# An antibody Fv against a bacterial nucleotidyltransferase

The binder covers a patch of a bacterial nucleotidyltransferase made of helical segments, a connecting loop and the end of the chain.

Target sequence: MATDVSIDELKKAISTLDEALQFSQQVKNNDVQFKIARDACIQRFEYCIELSWKVSVKKLGSQTKFPKQAVREMARADLITSAEAWLDFIEARNSSSHSYDEETAKKVFIQILLFKDEVKKLVFQLGQIS

Starting heavy and light variable domains: VH: QVQLVQSGAEVKKPGSSVKVSCKASGGSFSDNFFSWVRQAPGQGLEWMGRILPKLGKLNYAQKFQGRVTITADKSTSTAYMELSSLRSEDTAVYYCARRDTGDDEDGRGDQYWGQGTLVTVSS VL: DIQMTQSPSSVSASVGDRVTITCRASQGISNKLAWYQQTPGKAPKLLIYAASSLQSGVPSRFSGSGSGTDFTLTISSLQPEDFATYYCQQQYDVPLTFGPGTKVDIK

This is the structural model for those sequences.
């Protein structure tokens, strides 16, 4: 294992996303503060996505360098329950990197709300690998 | 061509343990999920847990957590299930089953089943 | 845990009858459902996977349908070897729970 991408790093990234999500709920009635909080959620989501598939590829012993292929391999080992959901997360992450409009931010935020539960399932399943 | 051959029937006393073996032949052993499923007399099927031998990846049903140990020996192509602290309600036929991983295998069930091992727990 | 239910618990039928068995999940499981046949004293046999895909070697009189929470197994024309108990199993999330079974008996 040449790179120190670990489950612990993924857990830390998830914790930072959870903090940003909690703040977004606290400020949901203040439009300016909510949009700032949502942008923090999006950025932390992007990092969580990157770590999710990289940690998984490492645990699988895979040479895959592409996130969508990594997701399919994760599904085949039952690290995740739905390849389709995770492919949507990857697409949401790609959309946020190429567009900064309000509609894109809303769509990505909906995906982050789904992702927060799915990534915790992934962490659990990764812990079941010896 | 694929076969799963299980160890023979056992009679056990309450409080003891049982270890059932499942010898696999045909196809790759380490790349496939091996599940353990039991069936009490006159009852339905109950999923206990599984292993993916290549990764040592384990899942247990919560009901059996702490009492069941599932292992695999790649060198002999054999999966094992050990159930401890046996009770009379553990009397059942215990099956091993294999799910192949593959190209588009979402929602695959277990294609191959062992013949079953009757475990009787009586005082 | 995802609970699976089946209906009916049993059915009496004659050779040639159409038999329909339903399976319901306590939450959405997409199409991740398998159907098994079990005759007395034998191991279960996979019939259908991914809700509607026929396992190799299984006769075409067996078919499956559904997605989400509601699923159906249909035997279009019952044969003598089809008198058995039928189980659904969700493949969506561990524990990979089974339904309680539907017994198909001779009338």
């Amino acid at each position: 294992m040449a790179t120190d991408v670990s489950i612990d790093e993924l857990k830390k990234a998830i914790s930072t996303l959870d903090e940003a999500l909690q703040f977004s709920q606290q400020v949901k009635n203040n439009d300016v503060q909510f949009k700032i909080a949502r942008d923090a959620c999006i950025q932390r989501f992007e990092y969580c996505i990157e770590l999710s598939w990289k940690v998984s590829v490492k645990k699988l012993g895979s040479q895959t360098k592409f996130p969508k292929q990594a997701v399919r391999e994760m599904a085949r080992a039952d690290l995740i329950t739905s390849a389709e959901a995770w492919l949507d997360f990857i697409e949401a992450r790609n959309s946020s990197s190429h567009s900064y409009d309000e509609e894109t931010a809303k769509k990505v935020f909906i995906q982050i709300l789904l992702f927060k539960d799915e990534v915790k399932k992934l962490v659990f399943q990764l812990g079941q690998i010896s | 061509q694929v076969q799963l051959v299980q160890s023979g029937a056992e009679v056990k006393k309450p409080g003891s343990s049982v270890k059932v073996s499942c010898k696999a032949s045909g196809g790759s052993f380490s790349d496939n999920f091996f599940s353990w499923v039991r069936q009490a007399p006159g009852q339905g099927l109950e999923w206990m847990g599984r292993i993916l031998p290549k990764l040592g990846k384990l899942n247990y049903a919560q009901k059996f957590q702490g009492r069941v140990t599932i292992t695999a020996d790649k060198s002999t192509s054999t999966a094992y299930m050990e159930l401890s602290s046996l009770r009379s309600e553990d009397t059942a036929v215990y099956y091993c089953a294999r799910r192949d991983t593959g190209d588009d295998e979402d929602g695959r069930g277990d294609q191959y089943w062992g013949q079953g091992t009757l475990v009787t727990v009586s005082s | 845990d995802i609970q699976m239910t089946q209906s009916p618990s049993s059915v009496s039928a004659s050779v040639g009858d159409r038999v329909t068995i339903t399976c319901r999940a306590s939450q959405g499981i997409s199409n991740k459902l398998a159907w098994y046949q079990q005759t007395p004293g034998k191991a279960p046999k996979l019939l259908i996977y991914a809700a509607s895909s026929l396992q190799s070697g299984v006769p075409s009189r067996f078919s499956g349908s559904g997605s989400g929470t509601d699923f159906t197994l249909t035997i279009s024309s019952l044969q003598p070897e089809d008198f058995a108990t039928y189980y659904c199993q969700q493949q969506y999330d561990v524990p990979l729970t089974f339904g309680p079974g539907t017994k198909v008996d001779i009338k």

Numbering runs sequentially along each chain. Binder residues are marked heavy or light, and all others belong to the target. Every structure and every effect on binding described here comes from a computational prediction, not from a laboratory test.

At the start, heavy Arg50 and heavy Arg99 form salt bridges with target Asp78, while CDR-H2 lies along the target's C-terminal residues. Each variant is built from and compared with the reference, the best design so far.

## CDR-H2 and the end of the target chain

Problem: Is binding predicted to get worse or better with heavy Leu55Arg and heavy Gly56Ser?

Solution: Much worse, most likely. Heavy Leu55 rests against target Leu60 and Ile129 and hydrogen-bonds to Ser130, while heavy Gly56 only grazes Gln128 and Ser130. The variant cannot be placed reliably. A charge may suit that hydrophobic patch poorly, or the turn may need glycine's flexibility. Neither change is kept.

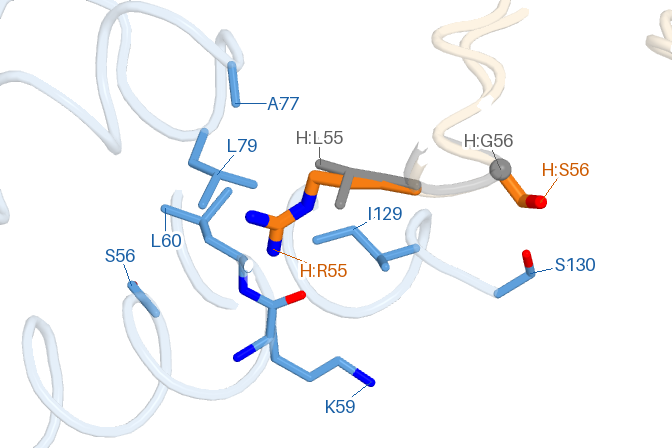
Heavy Leu55Arg and Gly56Ser are laid onto the earlier pose, with old side chains gray, new ones orange and target residues, including Leu60, Ile129 and Ser130, blue. In every panel, a dashed line is a polar contact in that particular model; the text goes by what most predictions agree on, which may be fewer bonds.

Problem: Good or bad for predicted binding: heavy Asn59Thr?

Solution: Very bad. Heavy Asn59 hydrogen-bonds to target Gln125, and with threonine no dependable complex emerges. The shorter, branched side chain probably cannot reproduce the amide's reach and geometry. Asparagine stays.

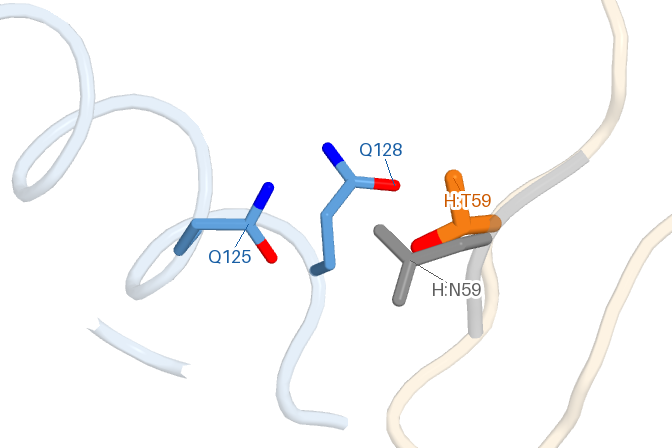
Heavy Asn59Thr is shown with target Gln125 and Gln128.

## CDR-H3 and its neighboring loops

Problem: Is the variant with heavy Asp100Glu and heavy Gly102Ser expected to lose affinity?

Solution: No, it gains predicted affinity and becomes the reference. Heavy position 100 has no lasting target contact with either side chain. Heavy Gly102 makes a backbone hydrogen bond to target Arg76, which serine does not retain. The contacts do not explain the gain, and neither change can be credited alone.

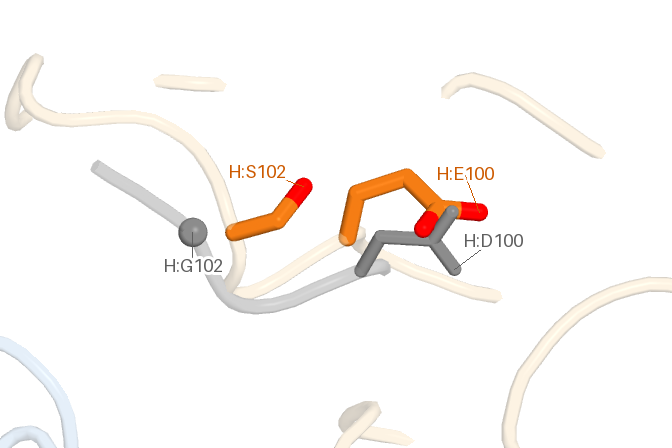
Heavy Asp100Glu and Gly102Ser appear with no target residue close enough to draw.

Problem: Explain what heavy Phe33Gly with heavy Asp106Tyr does to modelled binding.

Solution: The pair impairs it severely and is dropped. Heavy Phe33 packs against target Ala77 and Asp78, and heavy Asp106 sits near the like-charged Glu84. The variant's position is uncertain. Losing the phenyl ring plausibly leaves a gap beside the salt bridges, though the tyrosine may also contribute.

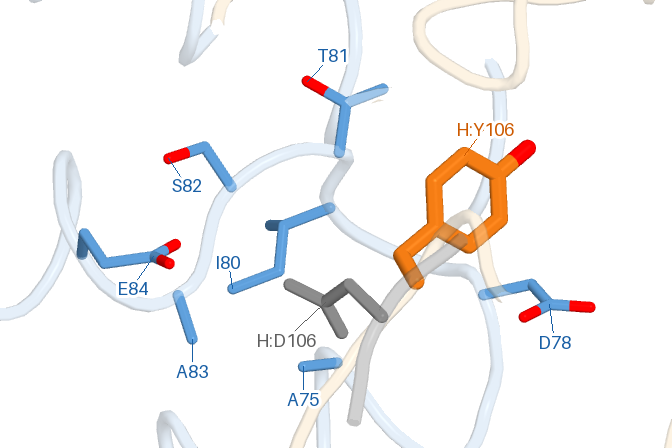
Heavy Asp106Tyr is shown with target residues including Asp78, Thr81 and Glu84.

Problem: Say whether heavy Asp106Phe raises predicted binding.

Solution: It doesn't; predicted binding is about flat, and the reference stands. Phenylalanine removes the negative charge near target Glu84 and settles against Asp78 and Thr81, yet brings no clear benefit. Tolerance of a ring here suggests that heavy Phe33Gly is the more damaging half of the previous pair.

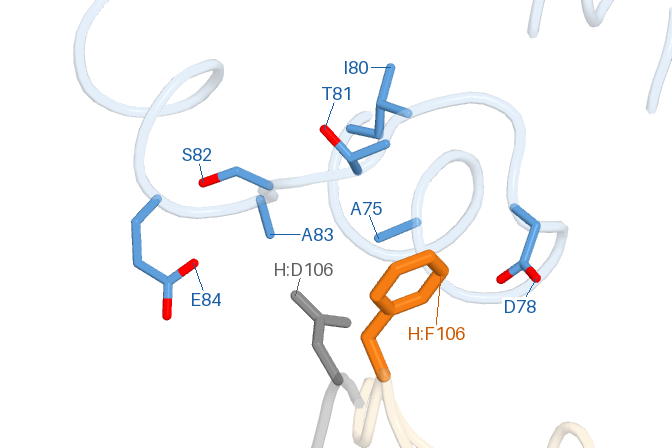
Heavy Asp106Phe is shown with target residues including Asp78, Thr81 and Glu84.

Problem: Does computed binding get worse or better with light Lys32Leu?

Solution: Far worse, most likely, so lysine stays. Light Lys32, in CDR-L1, only brushes target Thr81, yet the variant has no convincing docked arrangement. So faint a contact does not explain the loss. The positive charge might help offset acidic groups in the area, such as target Glu84.

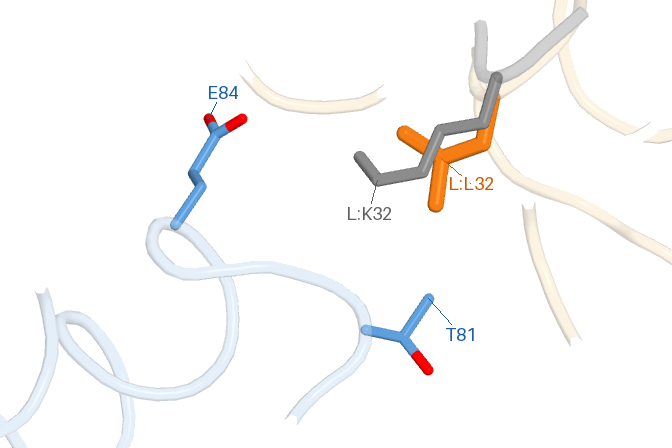
Light Lys32Leu is shown with target Thr81 and Glu84.

## Around the target's Asp78 loop and C-terminal helix

Problem: Good or bad for modelled binding: heavy Lys57Phe with heavy Arg99Asn?

Solution: Bad, by a wide margin. Heavy Lys57 hydrogen-bonds to target Gln125 and the Asp78 backbone, and lies against Leu79, Gln125, Gln128 and Ile129. Heavy Arg99 pairs with the charge of Asp78. The new contacts cannot be read reliably, but neutral asparagine cannot form that salt bridge, and a rigid ring may fit poorly in place of lysine. Either could be responsible, and neither is kept.

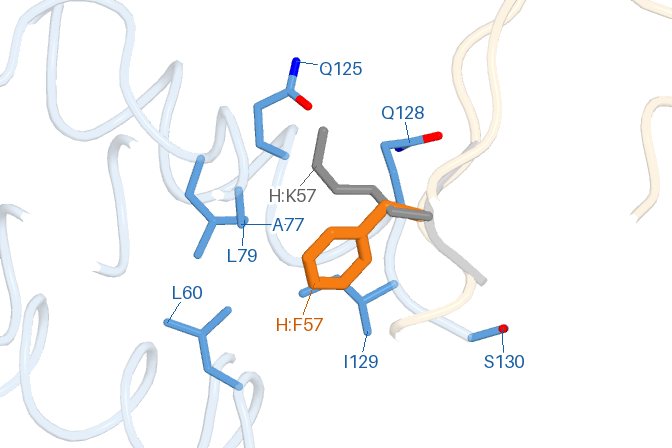
Heavy Lys57Phe is laid onto the earlier pose near target Leu79, Gln125, Gln128 and Ile129.

Problem: Does the variant with heavy Phe33Trp and heavy Leu58Tyr lose predicted affinity?

Solution: Yes, a great deal, and the reference stands. Heavy Phe33 fits against target Ala77 and Asp78, and heavy Leu58 shares a backbone hydrogen bond with Gln128. The variant finds no trustworthy placement. Tryptophan may be too bulky, while tyrosine could disturb the backbone pairing indirectly.

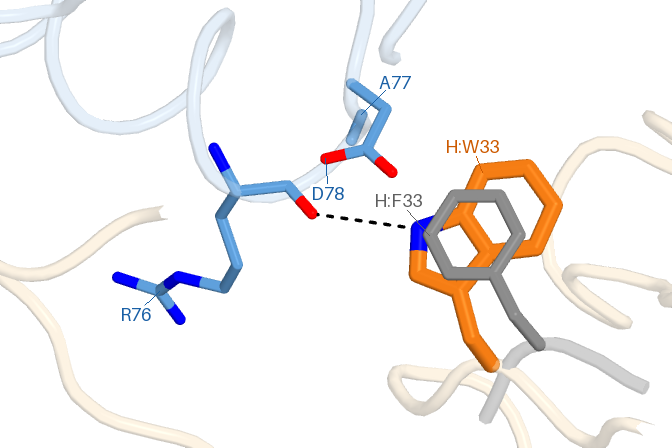
Heavy Phe33Trp is shown with target Arg76, Ala77 and Asp78.

Problem: Explain what light Asp93Thr is expected to do to binding.

Solution: It is expected to impair binding greatly, so aspartate stays. Light Asp93, in CDR-L3, rests on target Thr81, and with threonine the binding mode is unresolved. The lost charge or the added branching may unsettle this loop, but the contact alone does not show why.

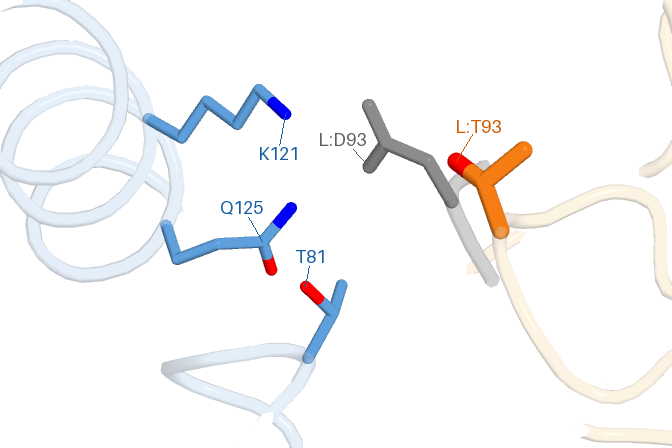
Light Asp93Thr is shown with target Thr81, Lys121 and Gln125.

Problem: Say whether heavy Leu58Tyr with heavy Asn59Ser raises computed binding.

Solution: It doesn't; it lowers it sharply. In the reference these positions hydrogen-bond to the target Gln128 backbone and to Gln125, respectively. The variant yields no reliable complex and is set aside. Serine, like threonine, may be too short to reach Gln125, although heavy Leu58Tyr appears in two unfavorable pairs and could share the blame.

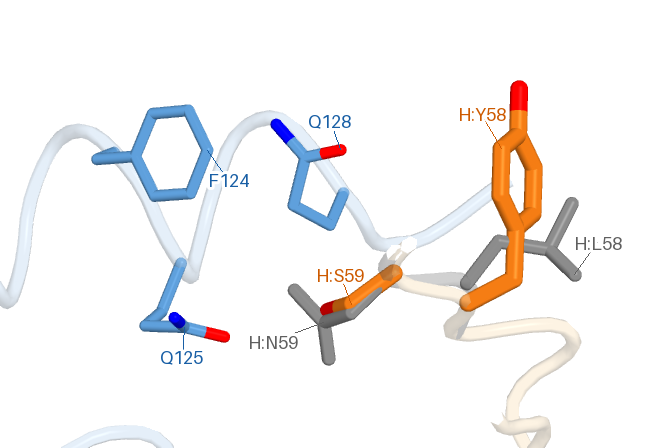
Heavy Leu58Tyr and Asn59Ser are laid onto the earlier pose beside target Phe124, Gln125 and Gln128.

Problem: Is binding predicted to get worse or better with heavy Lys57Leu?

Solution: Much better, most likely, and this variant becomes the reference. Leucine gives up lysine's hydrogen bonds and its packing with target Leu79 and Gln125, but stays against Gln128 and Ile129. Next door, heavy Gly56 gains a backbone-to-backbone hydrogen bond with Ser130. A compact hydrophobic side chain probably avoids the cost of partly burying a charge and lets the loop settle against the target's tail.

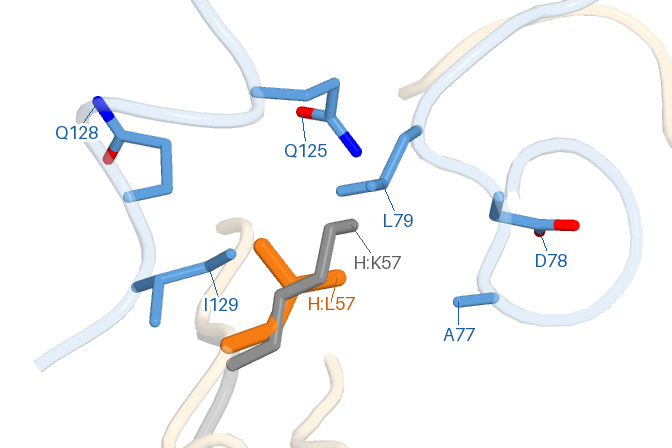
Heavy Lys57Leu is shown with target residues including Leu79, Gln128 and Ile129.

## The heavy loops facing Arg76 and Ser130

Problem: Good or bad for predicted binding: heavy Asp103Lys with light Gln91Leu?

Solution: Neither good nor bad, so the reference is unchanged. The backbone hydrogen bond from heavy Asp103 to target Arg76 gives way to a glancing contact. Light position 91 has no persistent target contact before or after. That hydrogen bond seems dispensable, unless the two changes offset each other.

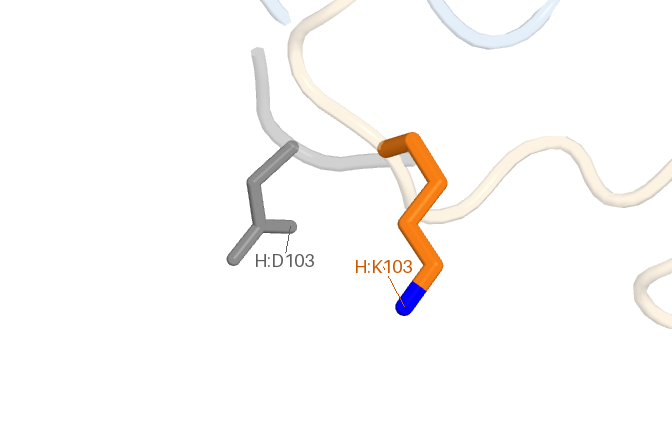
Heavy Asp103Lys appears with the old binder laid onto the new pose and no target residue near enough to draw.

Problem: Does the variant with heavy Leu57Arg and heavy Ser102Asp lose modelled affinity?

Solution: Yes, the modelled loss is large, and both changes are dropped. Heavy Leu57 lies against target Gln128 and Ile129, while heavy Ser102 just skims Arg76 in this reference. The variant cannot be positioned with confidence. Returning a long, charged side chain to heavy position 57 is a plausible cause, though the aspartate's effect is not separated.

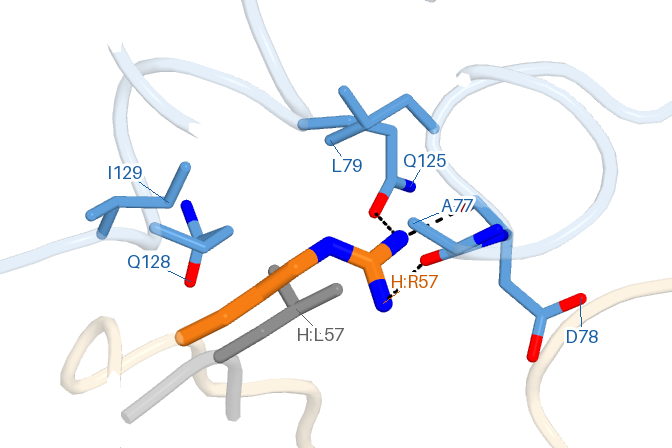
Heavy Leu57Arg is shown with target residues including Leu79, Gln128 and Ile129.

Problem: Explain what heavy Leu57Lys with heavy Arg99Lys does to predicted binding.

Solution: The pair impairs it greatly and is not kept. Heavy Lys57 recovers its former contacts, including the hydrogen bonds to target Asp78 and Gln125, but the backbone bond between heavy Gly56 and Ser130 disappears. Heavy Lys99 preserves the salt bridge to Asp78. Undoing the favorable leucine change could account for the loss, although a cost from replacing arginine remains possible.

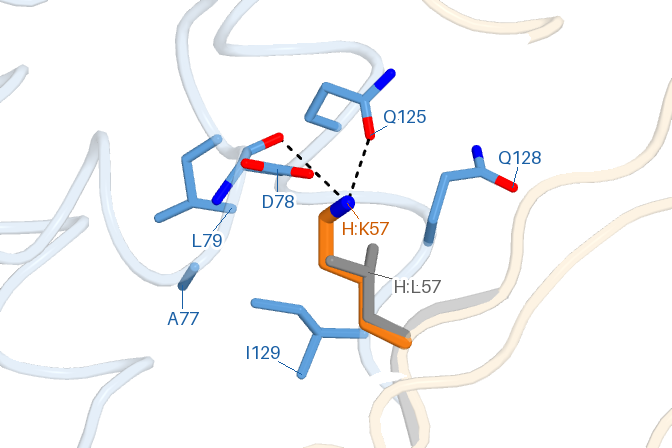
Heavy Leu57Lys is shown with target residues including Asp78, Gln125 and Ile129.

Problem: Say whether heavy Gly56Tyr raises modelled binding.

Solution: It doesn't; it lowers it steeply, so glycine stays. Heavy Gly56 hydrogen-bonds through its backbone to target Ser130. With tyrosine that bonding is lost, the binder shifts, and the new residue makes only slight contact with target Lys107. The close backbone approach probably depends on glycine's small size or its unusual range of backbone angles.

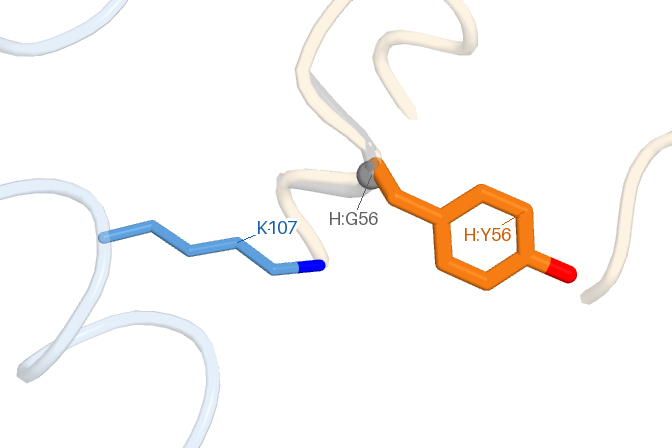
Heavy Gly56Tyr is shown with target Lys107, with the old binder laid onto the new pose.

Problem: Does computed binding get worse or better with heavy Asp106Leu?

Solution: Most likely neither, and the reference stands. Heavy Asp106 has no stable target contact in this reference, and leucine makes none either. Together with the phenylalanine result, this suggests a tolerant position at the rim of the interface.

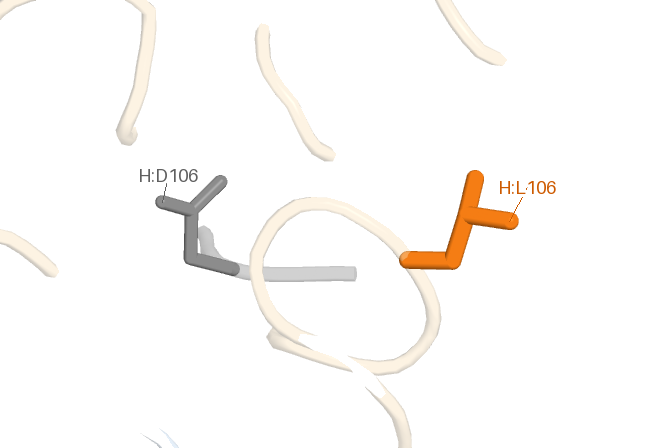
Heavy Asp106Leu appears with the old binder laid onto the new pose and no target residue within drawing range.

## The whole interface

The best design carries heavy Asp100Glu, Gly102Ser and Lys57Leu. It is predicted to bind far better than the starting design, with moderate confidence in the modelled interface.

Final sequences: VH: QVQLVQSGAEVKKPGSSVKVSCKASGGSFSDNFFSWVRQAPGQGLEWMGRILPKLGLLNYAQKFQGRVTITADKSTSTAYMELSSLRSEDTAVYYCARRETSDDEDGRGDQYWGQGTLVTVSS VL: DIQMTQSPSSVSASVGDRVTITCRASQGISNKLAWYQQTPGKAPKLLIYAASSLQSGVPSRFSGSGSGTDFTLTISSLQPEDFATYYCQQQYDVPLTFGPGTKVDIK

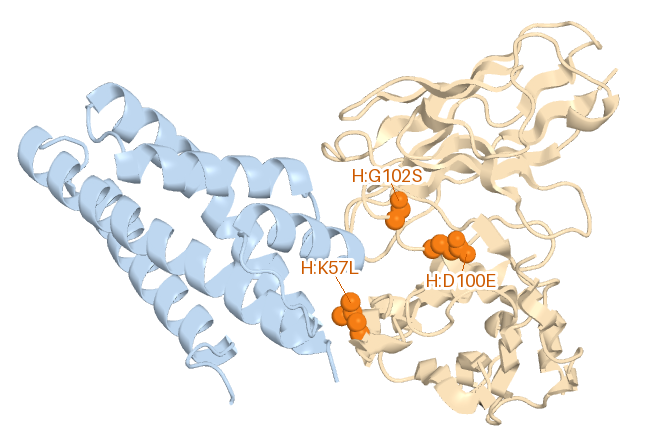
The final complex shows the target in pale blue, the binder in pale orange and the side chains that differ from the start as orange spheres.

The predictions favor a CDR-H2 whose backbone pairs with the target's end, through heavy Leu55 and Gly56 at Ser130 and heavy Leu58 at Gln128. They favor leucine at heavy positions 55 and 57 against Ile129, glycine between them, and the amide of heavy Asn59 facing Gln125. Leucine over lysine at heavy position 57 is the clearest single gain, even though its side chain makes no hydrogen bonds.

At the target's loop, the favored design meets Asp78 with the positive charges of heavy Arg50 and heavy Arg99, and covers Ala77 with hydrophobic heavy Phe33 and heavy Leu52. Light Tyr92 and light Asp93 rest on Thr81. Of these, heavy Arg50, heavy Leu52 and light Tyr92 are never varied, so their roles are inferred from contacts alone.

The predictions argue against bulk at heavy position 56, positive charge at heavy 57, a shorter side chain at heavy 59, and the charge-removing changes light Lys32Leu and light Asp93Thr. Changes at heavy positions 33, 55, 58 and 99 also fare poorly, but are seen only in pairs. Hydrophobic replacements at heavy position 106, made alone, offer no clear predicted gain.